# Side-chain edits in a minibinder against HrpB1

The target was the type III secretion protein HrpB1 from Burkholderiaceae.

Target sequence: MSISSQQYMKADKLIVGGLIEVVSLFLQVNFQAASGDTEDAEMVIDALRVMRPKAPEFETLEGMLWLSRGRWDDAVQALEAVLHERPGFLYAKALLALALFYRGDSAWQVLADEIDESDAGEDSRKLVRAMRARADLRMAMDAYRRTGNFVLPESCAEQMRELEQQGTAPDKSELTDAGTAFTPQTNFLRL

Starting binder: RRRLVRLARRLRNGDFGDDPDAVLAADLREYEAFWRDVVRDFMSVGFRPHVYRFFPGYAPADFR

In silico complex, binder last:
Amino acid sequence: MSISSQQYMKADKLIVGGLIEVVSLFLQVNFQAASGDTEDAEMVIDALRVMRPKAPEFETLEGMLWLSRGRWDDAVQALEAVLHERPGFLYAKALLALALFYRGDSAWQVLADEIDESDAGEDSRKLVRAMRARADLRMAMDAYRRTGNFVLPESCAEQMRELEQQGTAPDKSELTDAGTAFTPQTNFLRL
Amino acid sequence: RRRLVRLARRLRNGDFGDDPDAVLAADLREYEAFWRDVVRDFMSVGFRPHVYRFFPGYAPADFR
């Protein structure tokens, strides 16, 4: 193998890594923006799929793009296809649970249970805990509207305890900047 | 973050003051923003370790 072939293989890996980081930045900046321009992210994801057509991880990026656009049905379809090819891809399973959650499909609970019983990473476990807390909070609010009594679900209490522990580390206060300009919309309460 | 900690204490204790419906509605709006941040972080930051596990040569040096 020539030195030029090794240089091309290193450059190819750097290009793919750079495109992955660009997609990450796009998702961070443009998540559920009302008029966000996702065409650039879509083009980058398409390029990744052309460069690595047998990598279901990049098909997962398409599902994430659909989630960022609020296209729950399209996200479910893409992520189900990923899990058909790789049933053990727990990150994609967590994304599928999230898409089902947004769609109002109770099947997300089965996937959340499977993630809890697995060796999934802490990021997936954190998401599942947040999903359970949000679902429980919605039920408590519905009960409050009927009875006038609010009872905080244990899932919410546990999540709040975690936040109080984080409050002793003020160097990571990104939430305070975003939280002071809250204007929630009804599409966030679709359960 | 301080507003979110205050929310946690209010919800735990059931302390809604004189106008519980208005206070609770404001608290729910703060929770929605927290929810949005959790989801965004999962999708934008969290996917890289799962992708790089299968393609370790693509990760930047400071990620590894």
């Amino acid at each position: 193998m020539s030195i030029s072939s090794q240089q091309y293989m290193k450059a190819d890996k750097l290009i793919v890594g750079g495109l992955i980081e660009v997609v990450s930045l796009f998702l961070q900046v443009n998540f559920q923006a009302a008029s966000g321009d996702t065409e650039d992210a879509e083009m980058v994801i398409d390029a990744l799929r052309v460069m690595r057509p047998k990598a279901p991880e990049f098909e997962t990026l398409e599902g994430m793009l659909w989630l960022s656009r609020g296209r729950w049905d399209d996200a479910v379809q893409a992520l189900e296809a990923v899990l058909h090819e790789r049933p053990g891809f727990l990150y994609a399973k967590a994304l599928l649970a999230l898409a089902l959650f947004y769609r109002g499909d109770s099947a997300w609970q089965v996937l959340a249970d499977e993630i809890d019983e697995s060796d999934a990473g802490e990021d997936s476990r954190k998401l599942v805990r947040a999903m359970r807390a949000r679902a429980d909070l919605r039920m408590a609010m519905d009960a409050y509207r009927r009875t006038g009594n609010f009872v905080l679900p244990e899932s919410c209490a546990e999540q709040m305890r975690e936040l109080e522990q984080q409050g002793t580390a003020p160097d990571k206060s990104e939430l305070t900047d975003a939280g002071t300009a809250f204007t929630p919309q009804t599409n966030f309460l679709r359960l | 973050r301080r507003r979110l900690v205050r929310l946690a204490r209010r919800l735990r204790n059931g302390d809604f003051g004189d106008d519980p419906d208005a206070v609770l509605a404001a608290d729910l709006r703060e929770y929605e923003a927290f929810w949005r941040d959790v989801v965004r972080d999962f999708m934008s930051v969290g996917f890289r370790p799962h992708v790089y596990r299968f393609f370790p040569g693509y990760a930047p040096a400071d990620f590894r």

All structures and effects on binding here were computed rather than measured, so they may be mistaken.

## 1. p.Phe42Val

The edit p.Phe42Val, in the binder's second helix, was predicted to be harmful, so the starting binder remained the working design. Phe42 had nestled among the target's Tyr91, Ala94, Leu95, Asp123, Ser124 and Leu127, with a backbone hydrogen bond to Tyr91. The mutant could not be placed reliably on the target, leaving its contacts unknown. Valine was probably too small for this pocket, and its branching near the backbone also suits a helix less well.

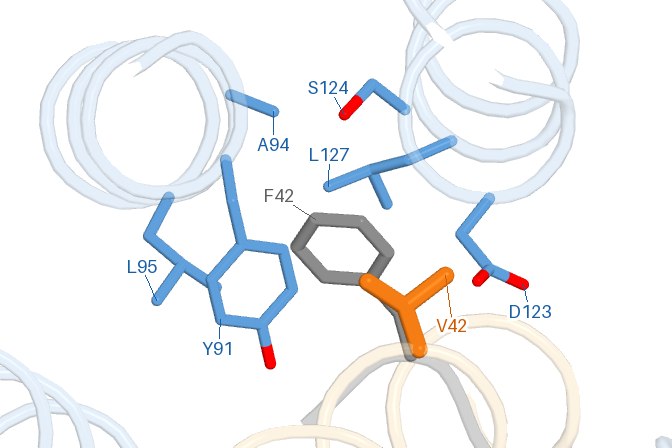
The p.Phe42Val site, with the old side chain in gray, the new one in orange and target residues Tyr91, Ala94, Leu95, Asp123, Ser124 and Leu127 in blue. In every panel, a dashed line is a polar contact in that particular model; some don't hold up in repeat predictions, and the text doesn't count them.

## 2. p.Pro20Ala

The p.Pro20Ala mutant scored level with the working design and was set aside. Near the start of the second helix, proline and alanine alike only grazed target Tyr144. The binder shifted and its His50 lost contact with target Phe89, at no apparent cost.

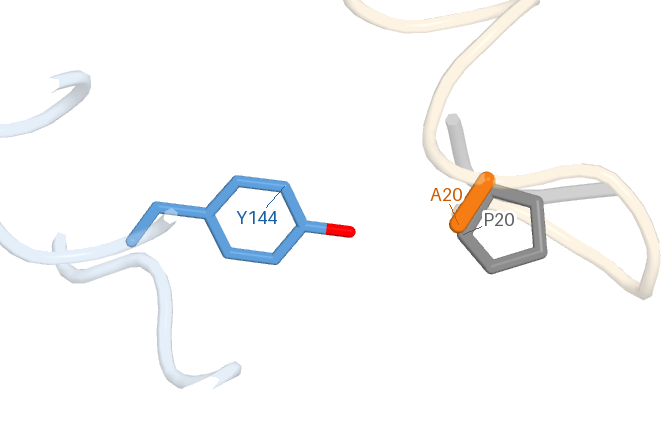
The p.Pro20Ala site beside target Tyr144.

## 3. p.Phe47Trp

Enlarging a ring in the second helix with p.Phe47Trp was predicted to be harmless but no help, and the edit was not kept. Phe47 had rested against target Ile20, Ser24, Leu61, Met64 and Tyr91. In a shifted pose, tryptophan traded Ser24 for Val23 and lost the backbone hydrogen bond to Tyr91, while binder Leu11 reached target Met160. This largely hydrophobic patch seemed to accept either ring.

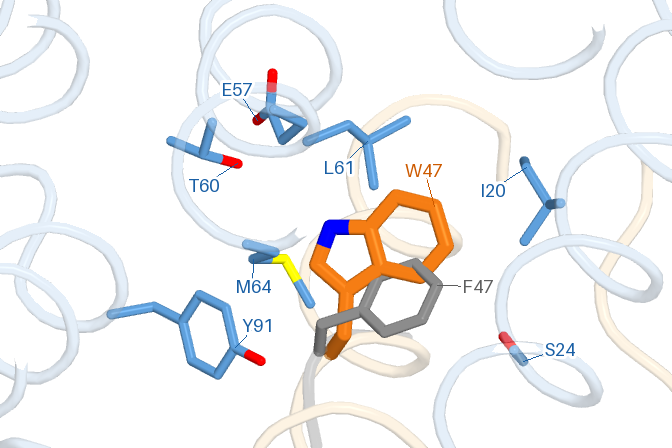
The p.Phe47Trp site with target Ile20, Ser24, Leu61, Met64 and Tyr91 among its neighbors.

## 4. p.Tyr58Phe

In the binder's C-terminal loop, p.Tyr58Phe left predicted binding about the same and was not adopted. Tyrosine had touched target Lys13 and Val16 and hydrogen-bonded to Arg52. Without the hydroxyl, the ring lay against the target's Val16, Ile20 and Phe58 instead. The pose moved too: binder Val45 gained target Tyr91 and Asp123, binder Phe47 exchanged target Leu61 and Tyr91 for Leu27, and binder Arg48 lost its salt bridge to target Glu21. These gains and losses may have canceled.

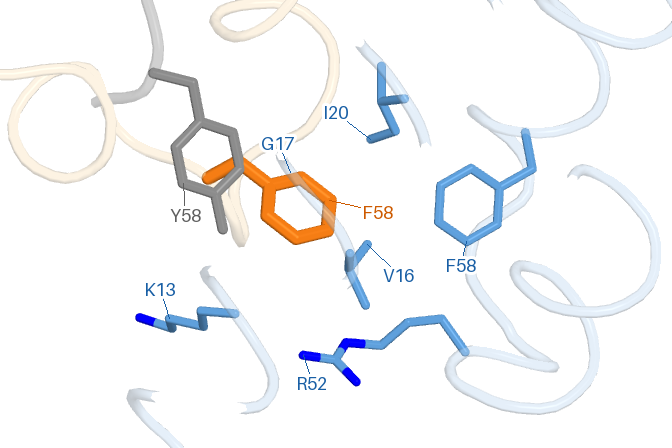
The p.Tyr58Phe site, with the old binder overlaid on the new pose, near target Lys13, Val16, Ile20, Arg52 and Phe58.

## 5. p.Tyr58Met

A flexible replacement, p.Tyr58Met, was computed to be neutral, and tyrosine stayed. Methionine gave up the contacts with target Lys13, Val16 and Arg52 and found no lasting partner. The binder shifted, again breaking the salt bridge from its Arg48 to target Glu21. The unchanged outcome suggested that the tyrosine's contacts contributed little.

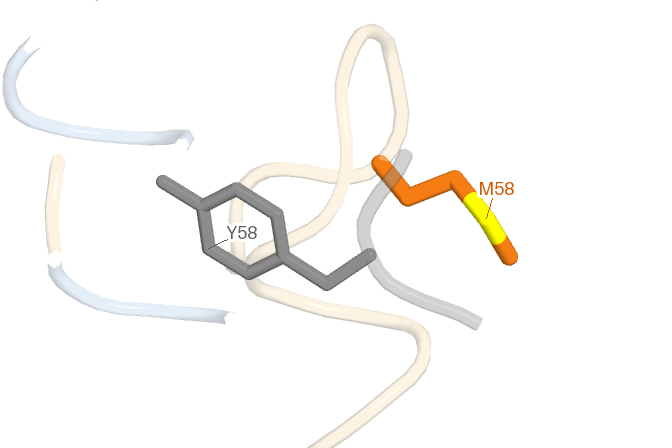
The p.Tyr58Met site, with the old binder overlaid on the new pose and no target residue near enough to draw.

## 6. p.Arg36Leu

With p.Arg36Leu in the second helix, the mutant was neither a better nor a poorer predicted binder, and it was dropped. Arginine had only brushed target Phe31, whereas leucine settled against the ring. As the pose adjusted, binder Arg40 gained a hydrogen bond to that residue's backbone, but binder Met43 and Arg48 lost contact with target Leu67 and Ser24, respectively, perhaps offsetting the gain.

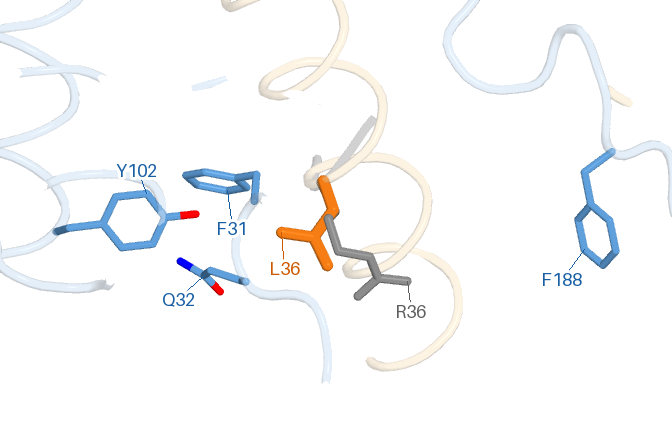
The p.Arg36Leu site with target Phe31, Gln32, Tyr102 and Phe188.

## 7. p.Pro49Arg

Late in the second helix, p.Pro49Arg was predicted to improve binding, and this mutant became the working design. Proline had made no consistent contact with the target. In a shifted pose, arginine lay against target Asp123 and formed a salt bridge with it. The charge pairing was a plausible cause, though removing a proline, which cannot donate a backbone hydrogen bond, may also have steadied the helix.

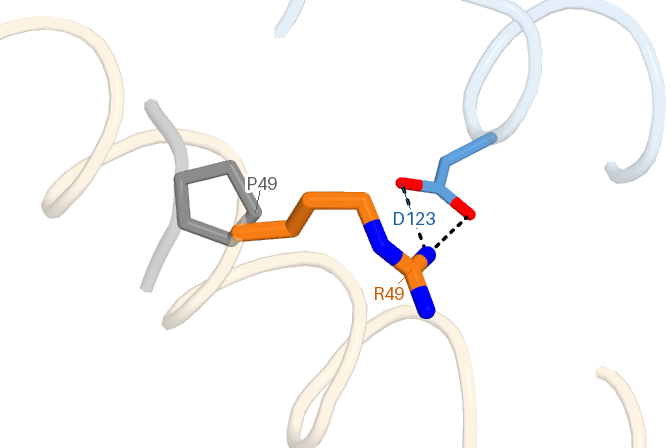
The p.Pro49Arg site beside target Asp123.

## 8. p.Tyr58Asp

The loop edit p.Tyr58Asp scored below the new working design and was rejected. Aspartate turned the hydrogen bond with target Arg52 into a salt bridge and still touched Val16, but lost Lys13 and Ile20. Binder Phe55 also picked up target Ala55. Lost packing alone was a poor explanation, since methionine had been tolerated without any stable contact. More likely, a negative charge near this partly hydrophobic surface cost more than the salt bridge returned.

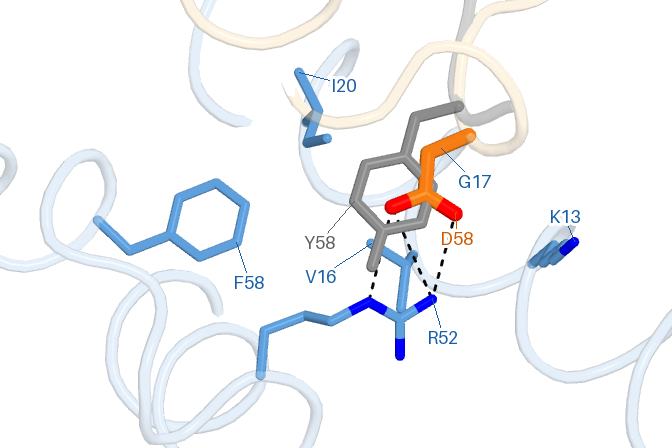
The p.Tyr58Asp site with target Lys13, Val16, Ile20, Arg52 and Phe58.

## 9. p.Val39Trp

Midway along the second helix, p.Val39Trp was computed to be unfavorable, so valine stayed. Valine had sat against target Phe31 and Leu98. Tryptophan kept both and reached Leu67, while binder Arg36 gained contact with target Phe31. The added contacts did not explain the decline, but the bulky indole may have crowded a space suited to a compact residue.

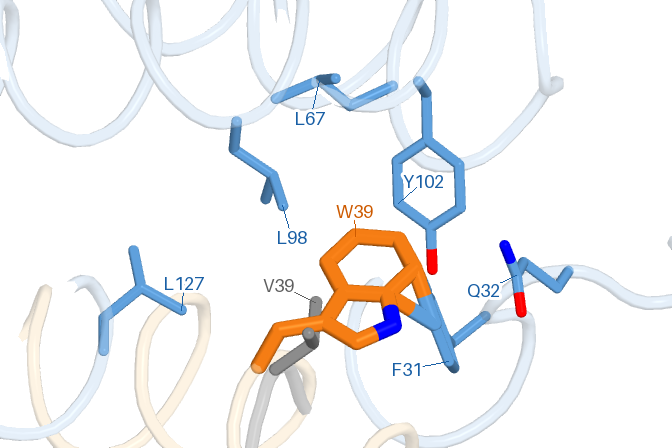
The p.Val39Trp site among target Phe31, Gln32, Leu67, Leu98, Tyr102 and Leu127.

## 10. p.Phe55Arg

The loop mutant p.Phe55Arg scored about even with the working design and was not retained. Arginine preserved phenylalanine's contact with target Glu57 and added a salt bridge to it, while binder Met43 lost target Leu67. A charge pair on a loop may gain little because water competes for both partners.

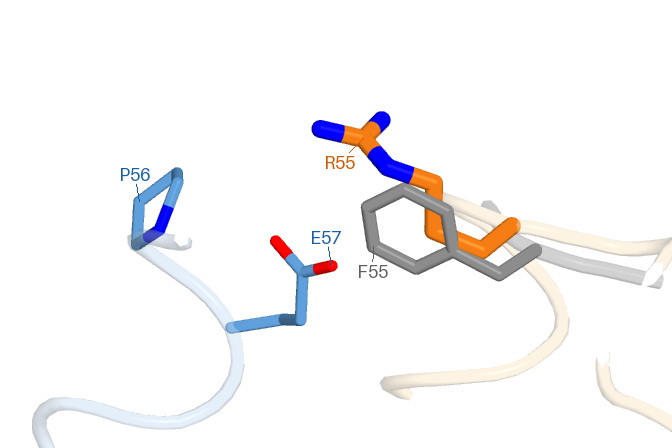
The p.Phe55Arg site beside target Pro56 and Glu57.

## 11. p.Val39Pro

The edit p.Val39Pro was predicted to be harmless, though without benefit, and was left out. Like valine, proline touched target Phe31 and Leu98. Binder Val38 gained target Leu127 and Ala130, and binder Met43 gained target Leu95, but binder Trp35 lost its hydrogen bond to target Tyr102. Proline often disrupts helices, so its tolerance where tryptophan had fared worse suggested that compact size mattered most here.

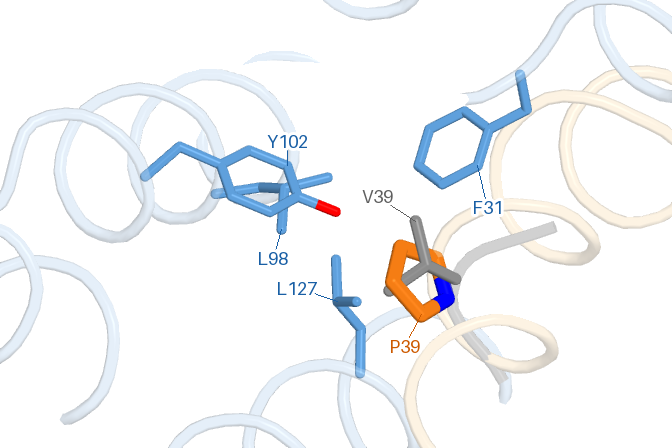
The p.Val39Pro site with target Phe31, Leu98, Tyr102 and Leu127.

## 12. p.Asp27Phe

In the second helix, p.Asp27Phe gave a better predicted binder and joined Arg49 in the working design. Aspartate had lacked a regular partner, whereas phenylalanine lay against target Leu137 and Leu152. Binder Arg1 also gained target Leu163, binder Tyr31 gained target Cys156, and binder Leu4 moved from target Leu163 to Met160. Covering these leucines with a nonpolar ring in place of a carboxylate probably accounted for the improvement.

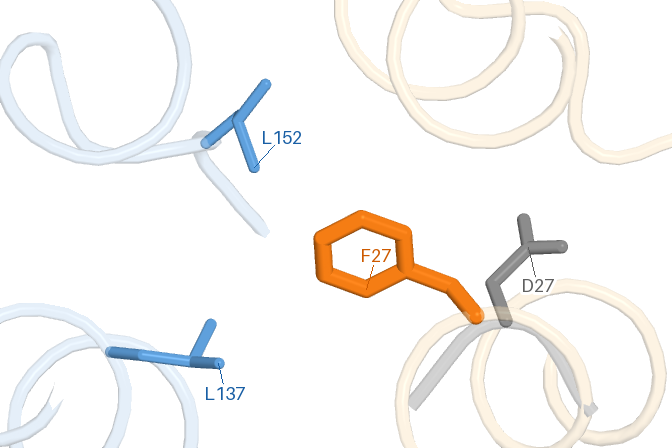
The p.Asp27Phe site beside target Leu137 and Leu152.

## 13. p.Phe54Tyr

Adding a hydroxyl with p.Phe54Tyr was computed to be neutral, and the working design stood. At the end of the second helix, either ring only skimmed target Glu57. The hydroxyl found no partner on the target, and binder His50 lost its own contact with Glu57.

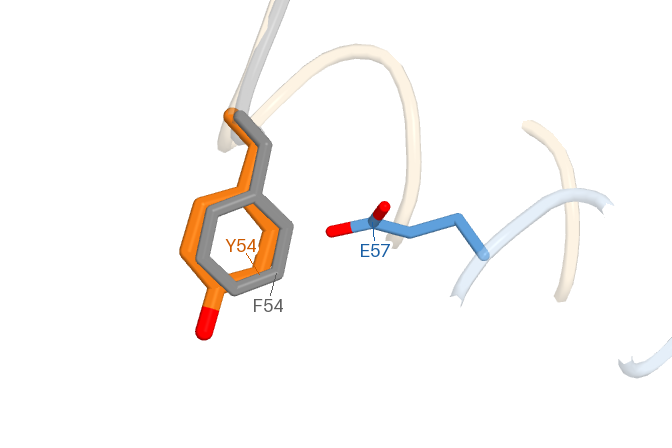
The p.Phe54Tyr site beside target Glu57.

## 14. p.Tyr58Leu

The p.Tyr58Leu mutant scored on a par with the working design and was not carried forward. Leucine retained target Lys13 and Val16 but lost Ile20 and the hydrogen bond to Arg52. As with phenylalanine and methionine, an uncharged replacement was tolerated, implying that this loop position needed neither the ring nor the hydrogen bond.

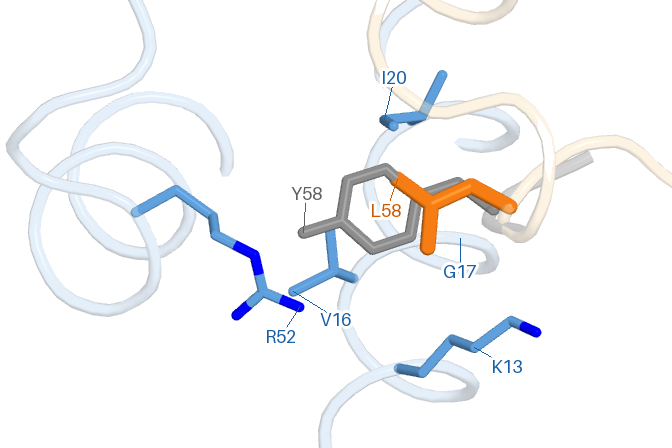
The p.Tyr58Leu site with target Lys13, Val16, Gly17, Ile20 and Arg52.

## 15. p.Tyr31Gly

Removing a second-helix side chain with p.Tyr31Gly was predicted neither to improve nor to impair binding, and tyrosine was kept. It had touched target Arg134, Leu137, Cys156, Gln159 and Met160, with a hydrogen bond to Gln159. Glycine held none of these, and among other changes binder Phe47 lost its backbone hydrogen bond to target Tyr91. The contacts did not explain why so much could be spared.

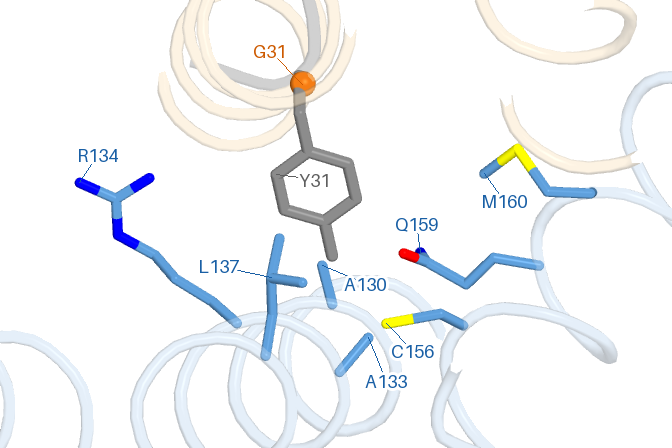
The p.Tyr31Gly site with target residues including Arg134, Leu137, Cys156, Gln159 and Met160.

## 16. p.Arg12Met

In the first helix, p.Arg12Met made no clear difference to predicted binding and was not taken up. Arginine had sat near the like-charged target Arg161. Methionine removed that pairing and touched target Leu152 and Ala157, so the repulsion and the new packing were perhaps both weak.

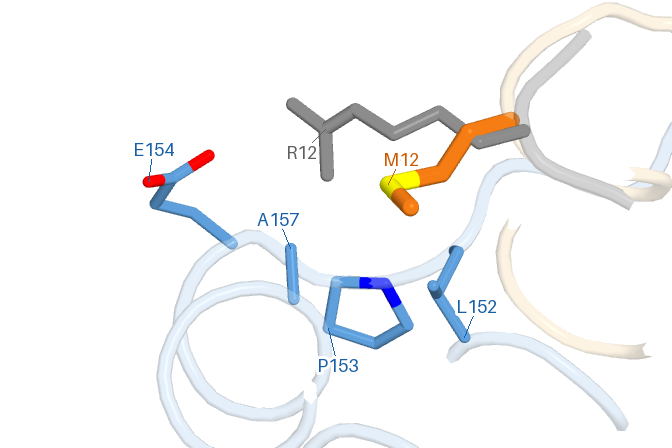
The p.Arg12Met site with target Leu152, Pro153, Glu154 and Ala157.

## The resulting design

The best design carried p.Asp27Phe and p.Pro49Arg. It was a far better predicted binder than the start, and its interface was modelled with confidence.

Final binder: RRRLVRLARRLRNGDFGDDPDAVLAAFLREYEAFWRDVVRDFMSVGFRRHVYRFFPGYAPADFR

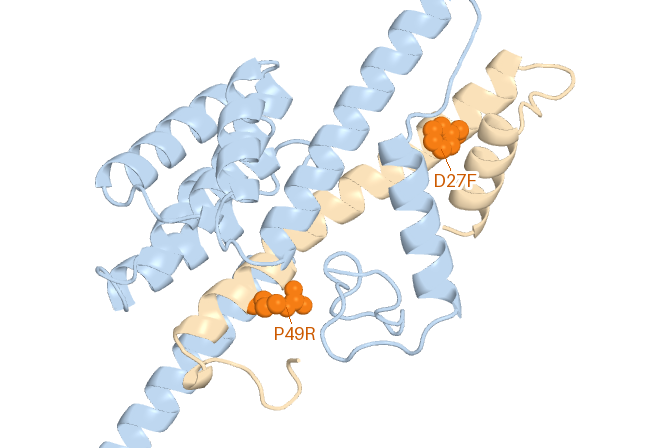
The final complex, with the target in pale blue, the binder in pale orange and its changed side chains, Phe27 and Arg49, as orange spheres.

## What HrpB1 wants from a binder

The predictions favored a long helix presenting hydrophobic side chains, supported by a well-placed charge. The clearest preferences were for a large ring at binder position 42, in the pocket around target Tyr91, Leu95 and Leu127; a nonpolar ring at 27, against target Leu137 and Leu152; and arginine at 49, opposite target Asp123. Binder position 39 suited a compact residue, and 47 accepted phenylalanine or tryptophan. Binder Trp35 and Met43 also sat in the modelled interface, but their importance went untested.

The predictions argued against shrinking binder Phe42 to valine, putting tryptophan at 39 or placing aspartate at the otherwise tolerant position 58. Extra contacts at binder positions 12, 36 and 55 brought no predicted gain, so a new contact alone was not a reason to keep an edit.